Side-chain edits in a minibinder against a thermonuclease family protein

The target is a thermonuclease family protein from Methylobacteriaceae.

Target sequence: GETVPATAVPPPAPPAPIPSNAGPEVRGVPEVVDTGTLTIRGRTVRLLGVVGEGGALARQLARYLRRREVVCSGDTEMRCRLDGDDLAALIVTAGGARATEDAPPDLVEAEDQARAERAGLWQRER

Starting 79-residue binder: SALEDVERGLREFGEAVERGIPITLAETNQVVYALAALLKEDPAAYYEAMRRIEAKAEQGSPPFASLYRFAEFYEALNQ

Modelled complex:
């Protein structure tokens, strides 16, 4: 006779919700560290694909974001939206920051446009 | 002229808003670039155009509110 193999244990119940301190969304009115880095509710948020700038550019970004909520999602580097618009794209288009070497195509295009318009940080480029 | 470009851009922007057509960042940028050129050419006309955009934003138009704030941010970075 054949032995009946043990029945496979069914998968366990779904796990309890994971705490979301590193979860998919961070929401709040930001403080601006530089044009690529925010603080939201005490958490540092680095914008994906952006090389941040300090000084006057950061101060103007802070004025633009004053009292306005952003919604960010991601992990180490995050995508943030301001009223549904991609915040990184807004910043780079205006010449407030550079795109990183490996930035998404949208940010590369935004940087190309900012350079062509001599916007923001590109006013002094040769 | 830069004023003609701004007037055309704002008319087209307003028509898209009226029809409920989604406004892209590229379309917003075209208006903002025309505004930047207008500021250089005729600052008084620029501020009048901005006041008109702000008035539409205050009437409860989210696309015009977004346009106003981004145009203001763009101009501030060019100072």

All structures and binding outcomes here are computational estimates, and none has been measured.

The first step makes S66R and F73Y in the binder's fourth helix, and the predicted outcome is a complex of about unchanged stability. R66 leans on the target's D83, which serine only grazed, and Y73 keeps the phenylalanine's contacts with target Q60, L61, Y64 and A94. The added hydroxyl appears to be tolerated, and the starting design remains the running best.

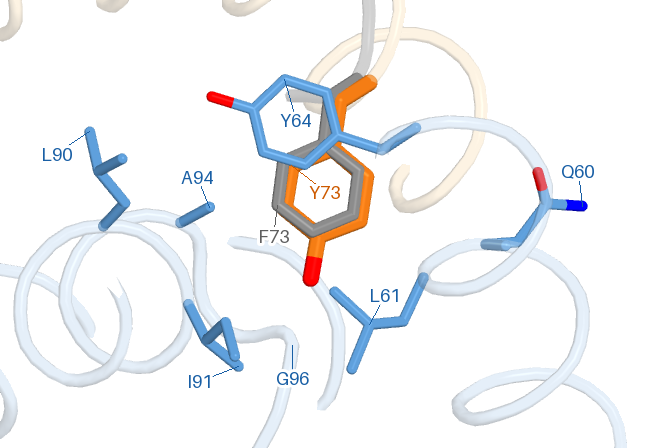
F73Y beside target Q60, L61, Y64 and A94, with the old side chain gray, the new one orange and target residues blue. Dashes in these pictures mark polar contacts in a single prediction; the description keeps to bonds found in a majority of the models.

With R69Q and Y74F, the complex is likely no different in strength from that of the running best. Q69 replaces a positive charge near the target's R68 with a hydrogen bond to it, while F74 lies against target A94 and A119 as tyrosine did. Relieving the repulsion brings no evident benefit in this pairing, and neither edit is kept.

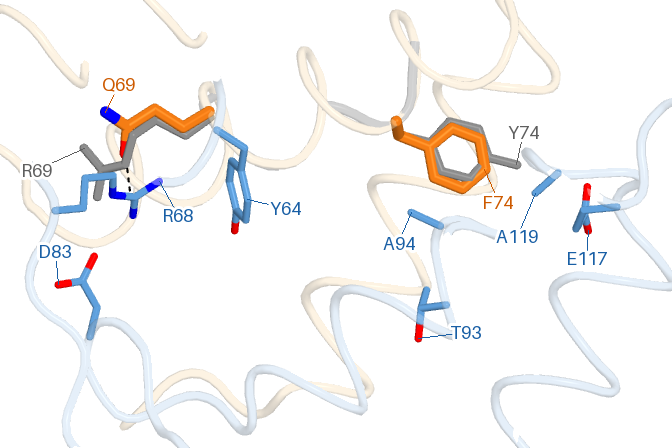
R69Q and Y74F with target Y64, R68, A94 and A119.

After Y33S and Y74I, the binder is expected to lose affinity. In the second helix, S33 hydrogen-bonds to target E117 but gives up the ring's contact with Q113, and I74 reaches target A94 but not A119. The binder also shifts. Losing two broad aromatic surfaces together may explain the decline.

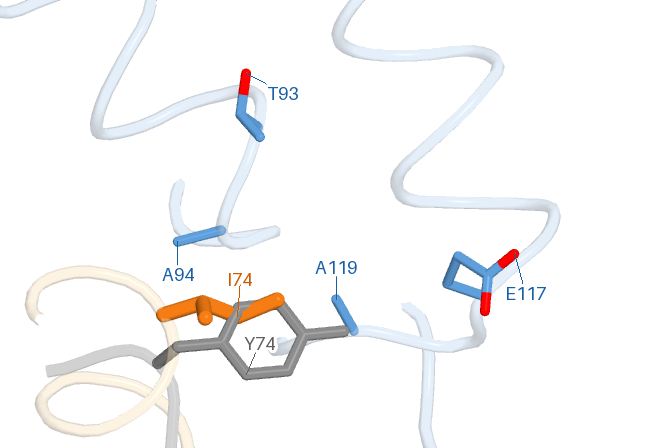
Y74I with target T93, A94, E117 and A119.

The next step combines S66T, F70L and N78D, which are predicted to stabilize the complex. T66 forms a hydrogen bond to target D85. L70 keeps target L90 and T93 but leaves A94, and D78, in the terminal loop, loses the bond to the backbone of target G120. The binder resettles, bringing its L25 against target D106 and A110 and its A26 against E109. The gain may come from this new placement as much as from any one side chain. All three edits enter the running best.

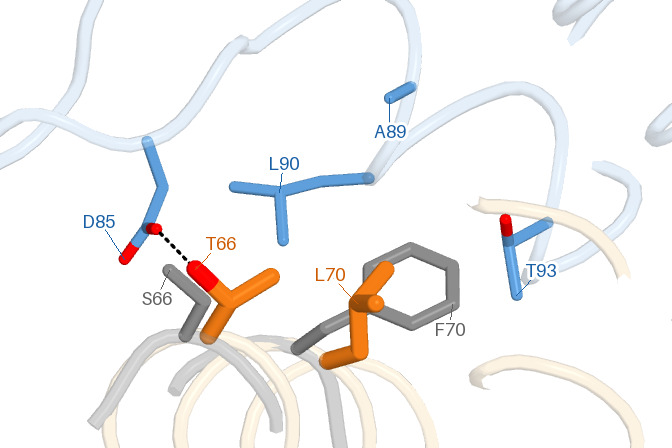
F70L and S66T with target D85, L90 and T93, the old binder laid onto the new pose.

The complex bearing N29S, F73I and L77R is likely far looser than that of the running best. The variant cannot be placed reliably, so only the former contacts are known. N29 hydrogen-bonded to target T93 and Q113, F73 lay among target L61, Y64, L90, I91 and A94, and the backbone of L77 bonded to target Q60. Shortening a polar anchor while adding charge near a hydrophobic patch could be costly, but the effects cannot be separated.

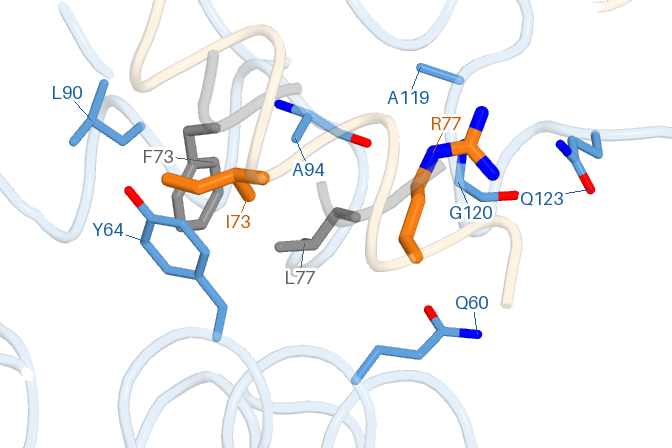
L77R and F73I with target Q60, Y64, L90 and A94.

After N29R and V32F, the binder shows a large predicted loss in affinity. R29 forms a salt bridge with target E109 but lacks asparagine's hydrogen bonds to T93 and Q113. F32 covers target T93 and A94, where valine hardly made contact. The binder moves, and its L25 parts from target A89, D106 and A110, suggesting that the added bulk displaces the second helix.

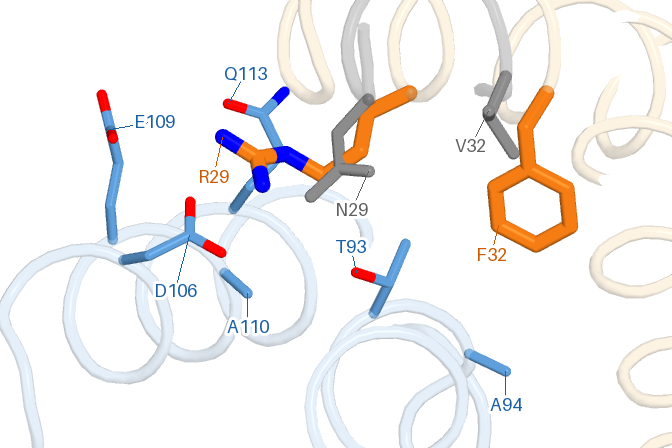
N29R and V32F with target T93, A94, E109 and A110.

Together, N29T, E72S and Y74I are computed to destabilize the complex greatly. T29 still touches target T93 and Q113 but bonds to neither. S72, in the fourth helix, is too short for glutamate's hydrogen bond to target Y64 and salt bridge with R68, and I74 again misses target A119. The loss of polar links from both helices is a plausible cause.

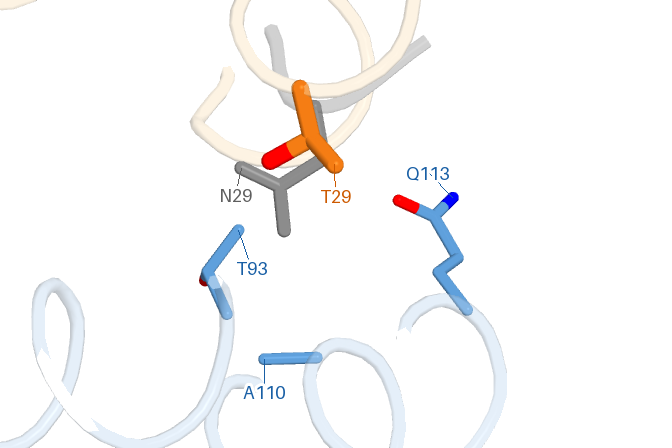
N29T with target T93, A110 and Q113.

With T66S and L70K, the complex is likely tighter than with the running best. S66 preserves the hydrogen bond to target D85, and K70 rests on target L90 while losing T93, which the binder's Y74 now touches. The binder's R69 moves away from the like charge of target R68 and exchanges its salt bridge with D83 for a bond to that residue's backbone. Lysine may suit the acidic loop nearby, though the contacts do not clearly explain the gain. Both edits are carried forward.

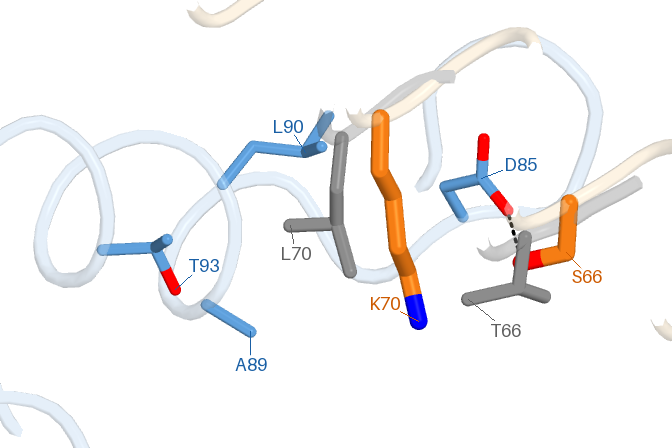
L70K and T66S with target D85, A89, L90 and T93.

After F73N and Y74I, the binder is expected to lose much of its affinity, and no dependable bound structure emerges. F73 had been contacting target L61, Y64, L82, L90 and I91, and Y74 spanned target T93, A94 and A119. A polar amide is probably a poor match for the hydrophobic site of F73, although the isoleucine may also contribute.

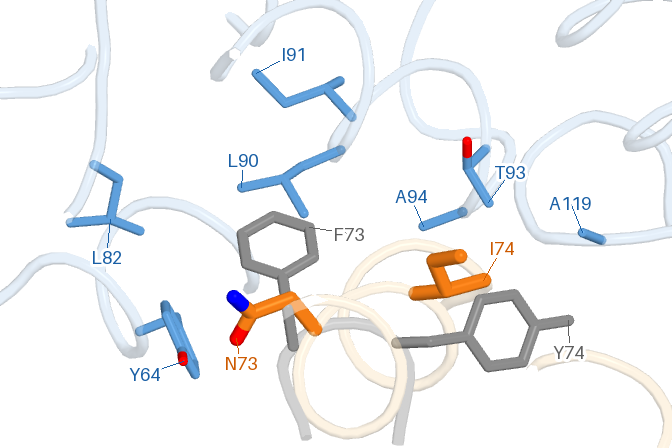
F73N and Y74I laid onto the earlier design's pose, with target Y64, L90, I91, A94 and A119.

For A26H, N29Y and F73P, the predicted outcome is a much less stable complex, whose geometry is uncertain. A26 sat against target E109 with its backbone bonded to Q113, and N29 bonded to target T93 and Q113. Two rings may crowd this close approach, while proline, lacking a backbone amide hydrogen, may distort the fourth helix.

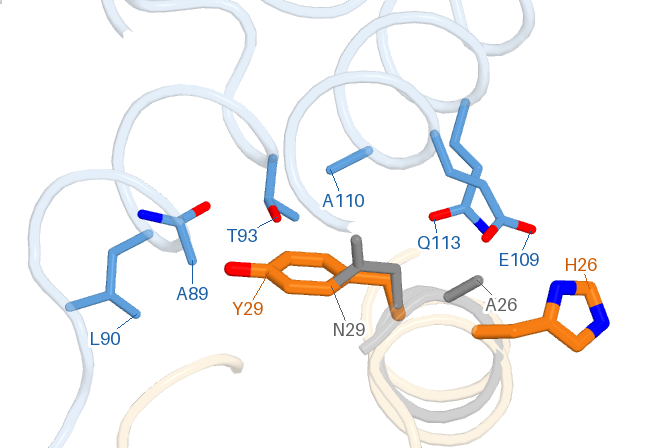
N29Y and A26H laid onto the earlier design's pose, with target T93, E109 and Q113.

The complex bearing P63E, F73V and Y74S is likely about as tight as that of the running best. Position 63, in the fourth helix, makes no lasting contact with either side chain. V73 retains only target Y64 and L90, and S74 just brushes target A94. The binder shifts, and its Y33 gains contact with target A114. The contacts do not explain why shedding both rings costs so little, but evidently neither is indispensable. The edits are not retained.

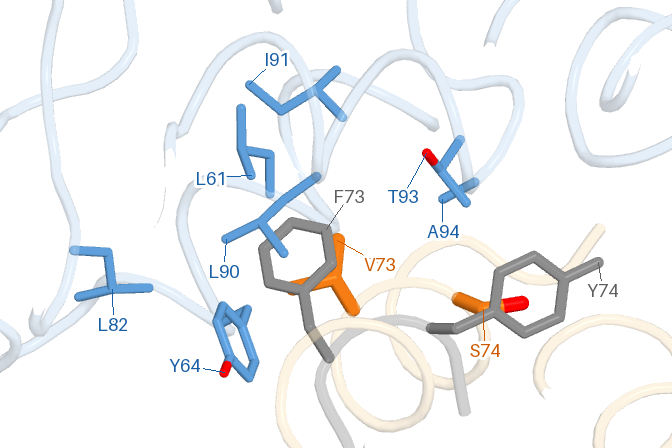
F73V and Y74S with target L61, Y64, L90, I91 and A94.

After Q30E, F73V and D78N, the binder's predicted affinity is on a par with the running best. E30, in the second helix, bonds to target Q113 but approaches the like charge of E117. V73 again keeps target Y64 and L90, and N78 bonds to target Q123 and the backbones of A94 and G120, where aspartate made little contact. Gains and losses may cancel, and the running best stands.

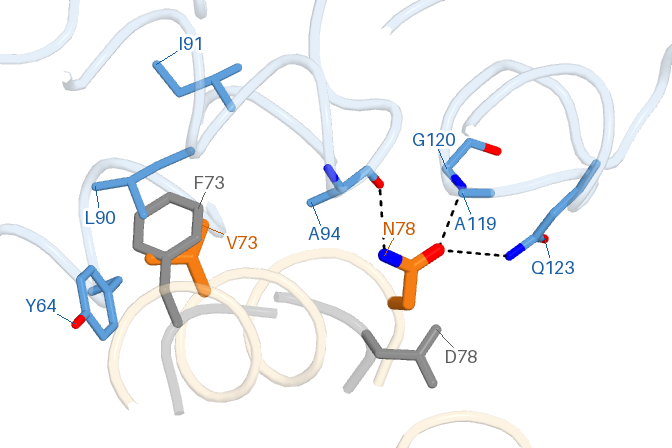
F73V and D78N with target Y64, L90, A94, G120 and Q123.

The combination of P63E, K70Y and F73V is modelled to stabilize the complex. Whereas lysine touched only target L90, Y70 spreads across D85, A89, L90 and T93. V73 makes its smaller contact with target Y64 and L90, E63 has no steady partner, and the binder's R69 gains contact with target L82 and a salt bridge with D83. The broad tyrosine contact is an attractive explanation, but the earlier variant with P63E and F73V also carried Y74S, so K70Y is not isolated. All three edits join the running best.

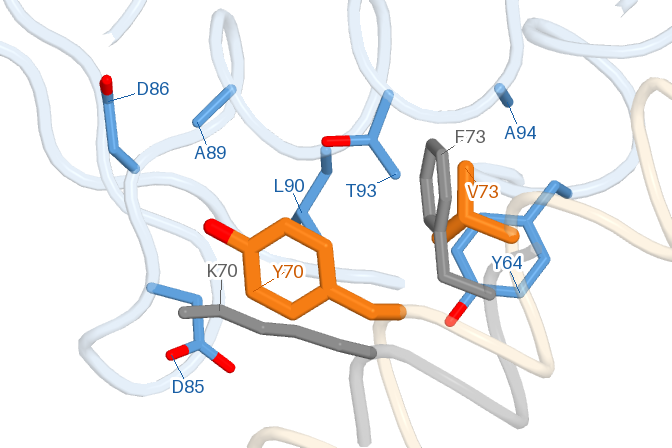
F73V and K70Y with target Y64, D85, A89, L90 and T93.

With Y33W and Y74K, the complex is likely looser than with the running best. W33 extends over target A114 and A119 but loses the tyrosine's hydrogen bonds to the backbones of T93 and A114. K74 keeps target A94 and leaves A119. The extra ring surface may not repay the lost bonds, and lysine brings charge to a largely nonpolar spot.

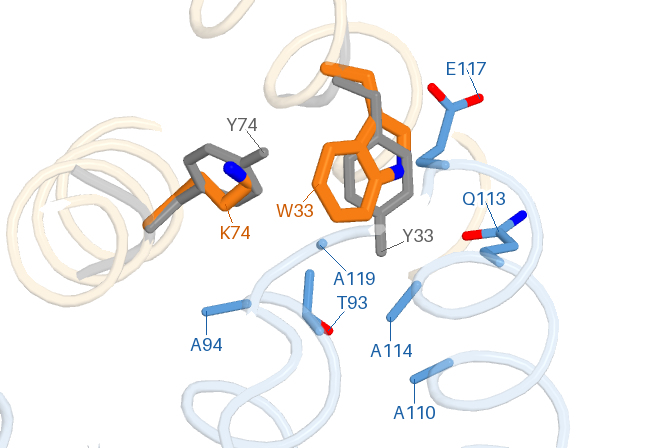
Y33W and Y74K with target T93, A94, A114 and A119.

After L25Y, R69H and E72F, the binder shows a steep predicted drop in affinity. Y25 touches the same target residues as leucine, A89 and D106. H69 hydrogen-bonds to target D85 but lacks arginine's salt bridges with D83 and D85, and F72 lies on target Y64 without bonding to it or pairing with R68. The binder's N29 also loses its bond to target T93. Removing these charge pairs probably contributes to the drop.

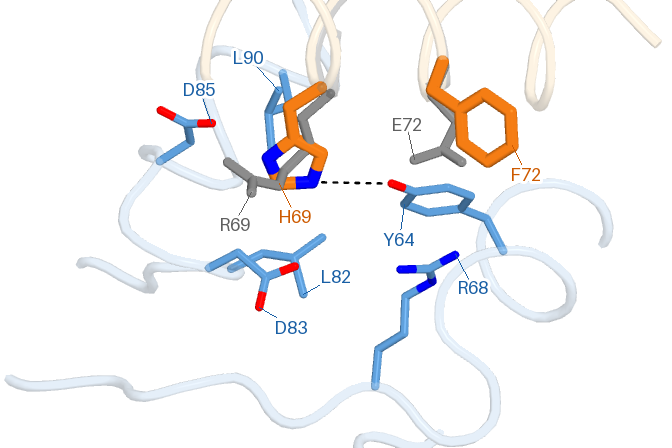
R69H and E72F with target Y64, R68, D83 and D85.

Pairing L25Y with E72D is predicted to destabilize the complex. Y25 again finds no new partner, and the backbone bond from the binder's A26 to target Q113 disappears. D72 keeps the hydrogen bond to target Y64 but not the salt bridge with R68, presumably because aspartate is one carbon shorter. Either edit could be responsible, and neither is kept.

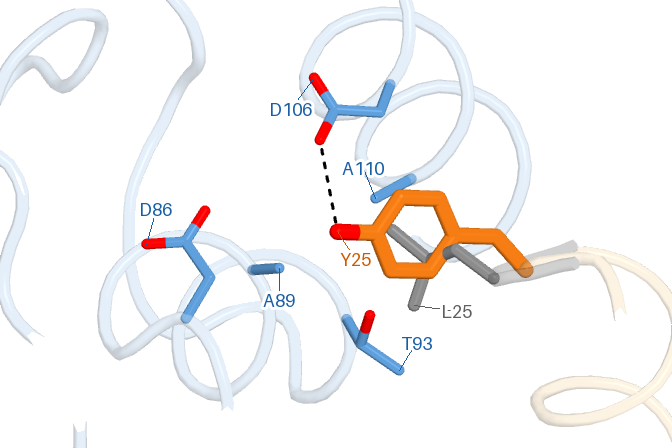
L25Y with target A89, D106 and A110.

The best design overall is the one reached with P63E, K70Y and F73V, which also retains N78D. It is predicted to bind far better than the start, with a confidently modelled interface.

Final sequence: SALEDVERGLREFGEAVERGIPITLAETNQVVYALAALLKEDPAAYYEAMRRIEAKAEQGSPEFASLYRYAEVYEALDQ

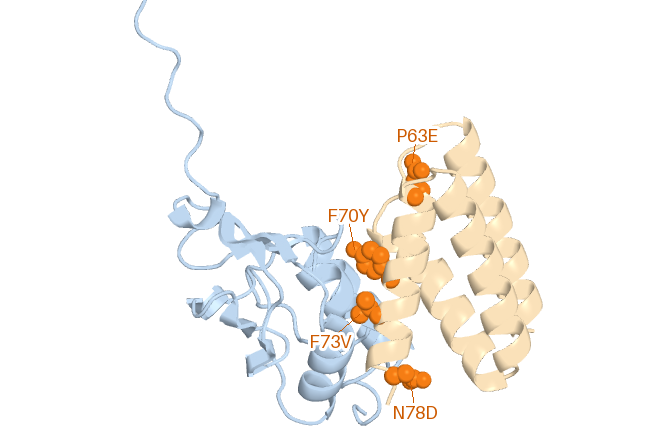
The final complex, with the target pale blue, the binder pale orange and side chains that differ from the start as orange spheres.

The predictions favor a binder that holds this target with its second and fourth helices, although every step changes several residues and individual preferences remain inferences. On the second helix, they favor leucine at 25 against target A89 and D106, a small residue at 26, asparagine at 29 bonding to target T93 and Q113, and tyrosine at 33 bonding to the target backbone. Every variant that replaces N29 is predicted to bind far more weakly.

On the fourth helix, they favor a small hydroxyl side chain at 66 and arginine at 69 facing the target's acidic D83 and D85 loop, and glutamate at 72 reaching target Y64 and R68. Tyrosine at 70, valine at 73 and leucine at 77 cover the target's hydrophobic surface around L61, Y64, L90 and A94. Tyrosine or phenylalanine suits 74, though serine is tolerated in one combination. The edits to avoid are those that accompany predicted losses: added bulk at 25, 26 or 32, replacement of N29, Y33 or E72, asparagine, proline or isoleucine at 73, isoleucine or lysine at 74, histidine at 69, and arginine at 77.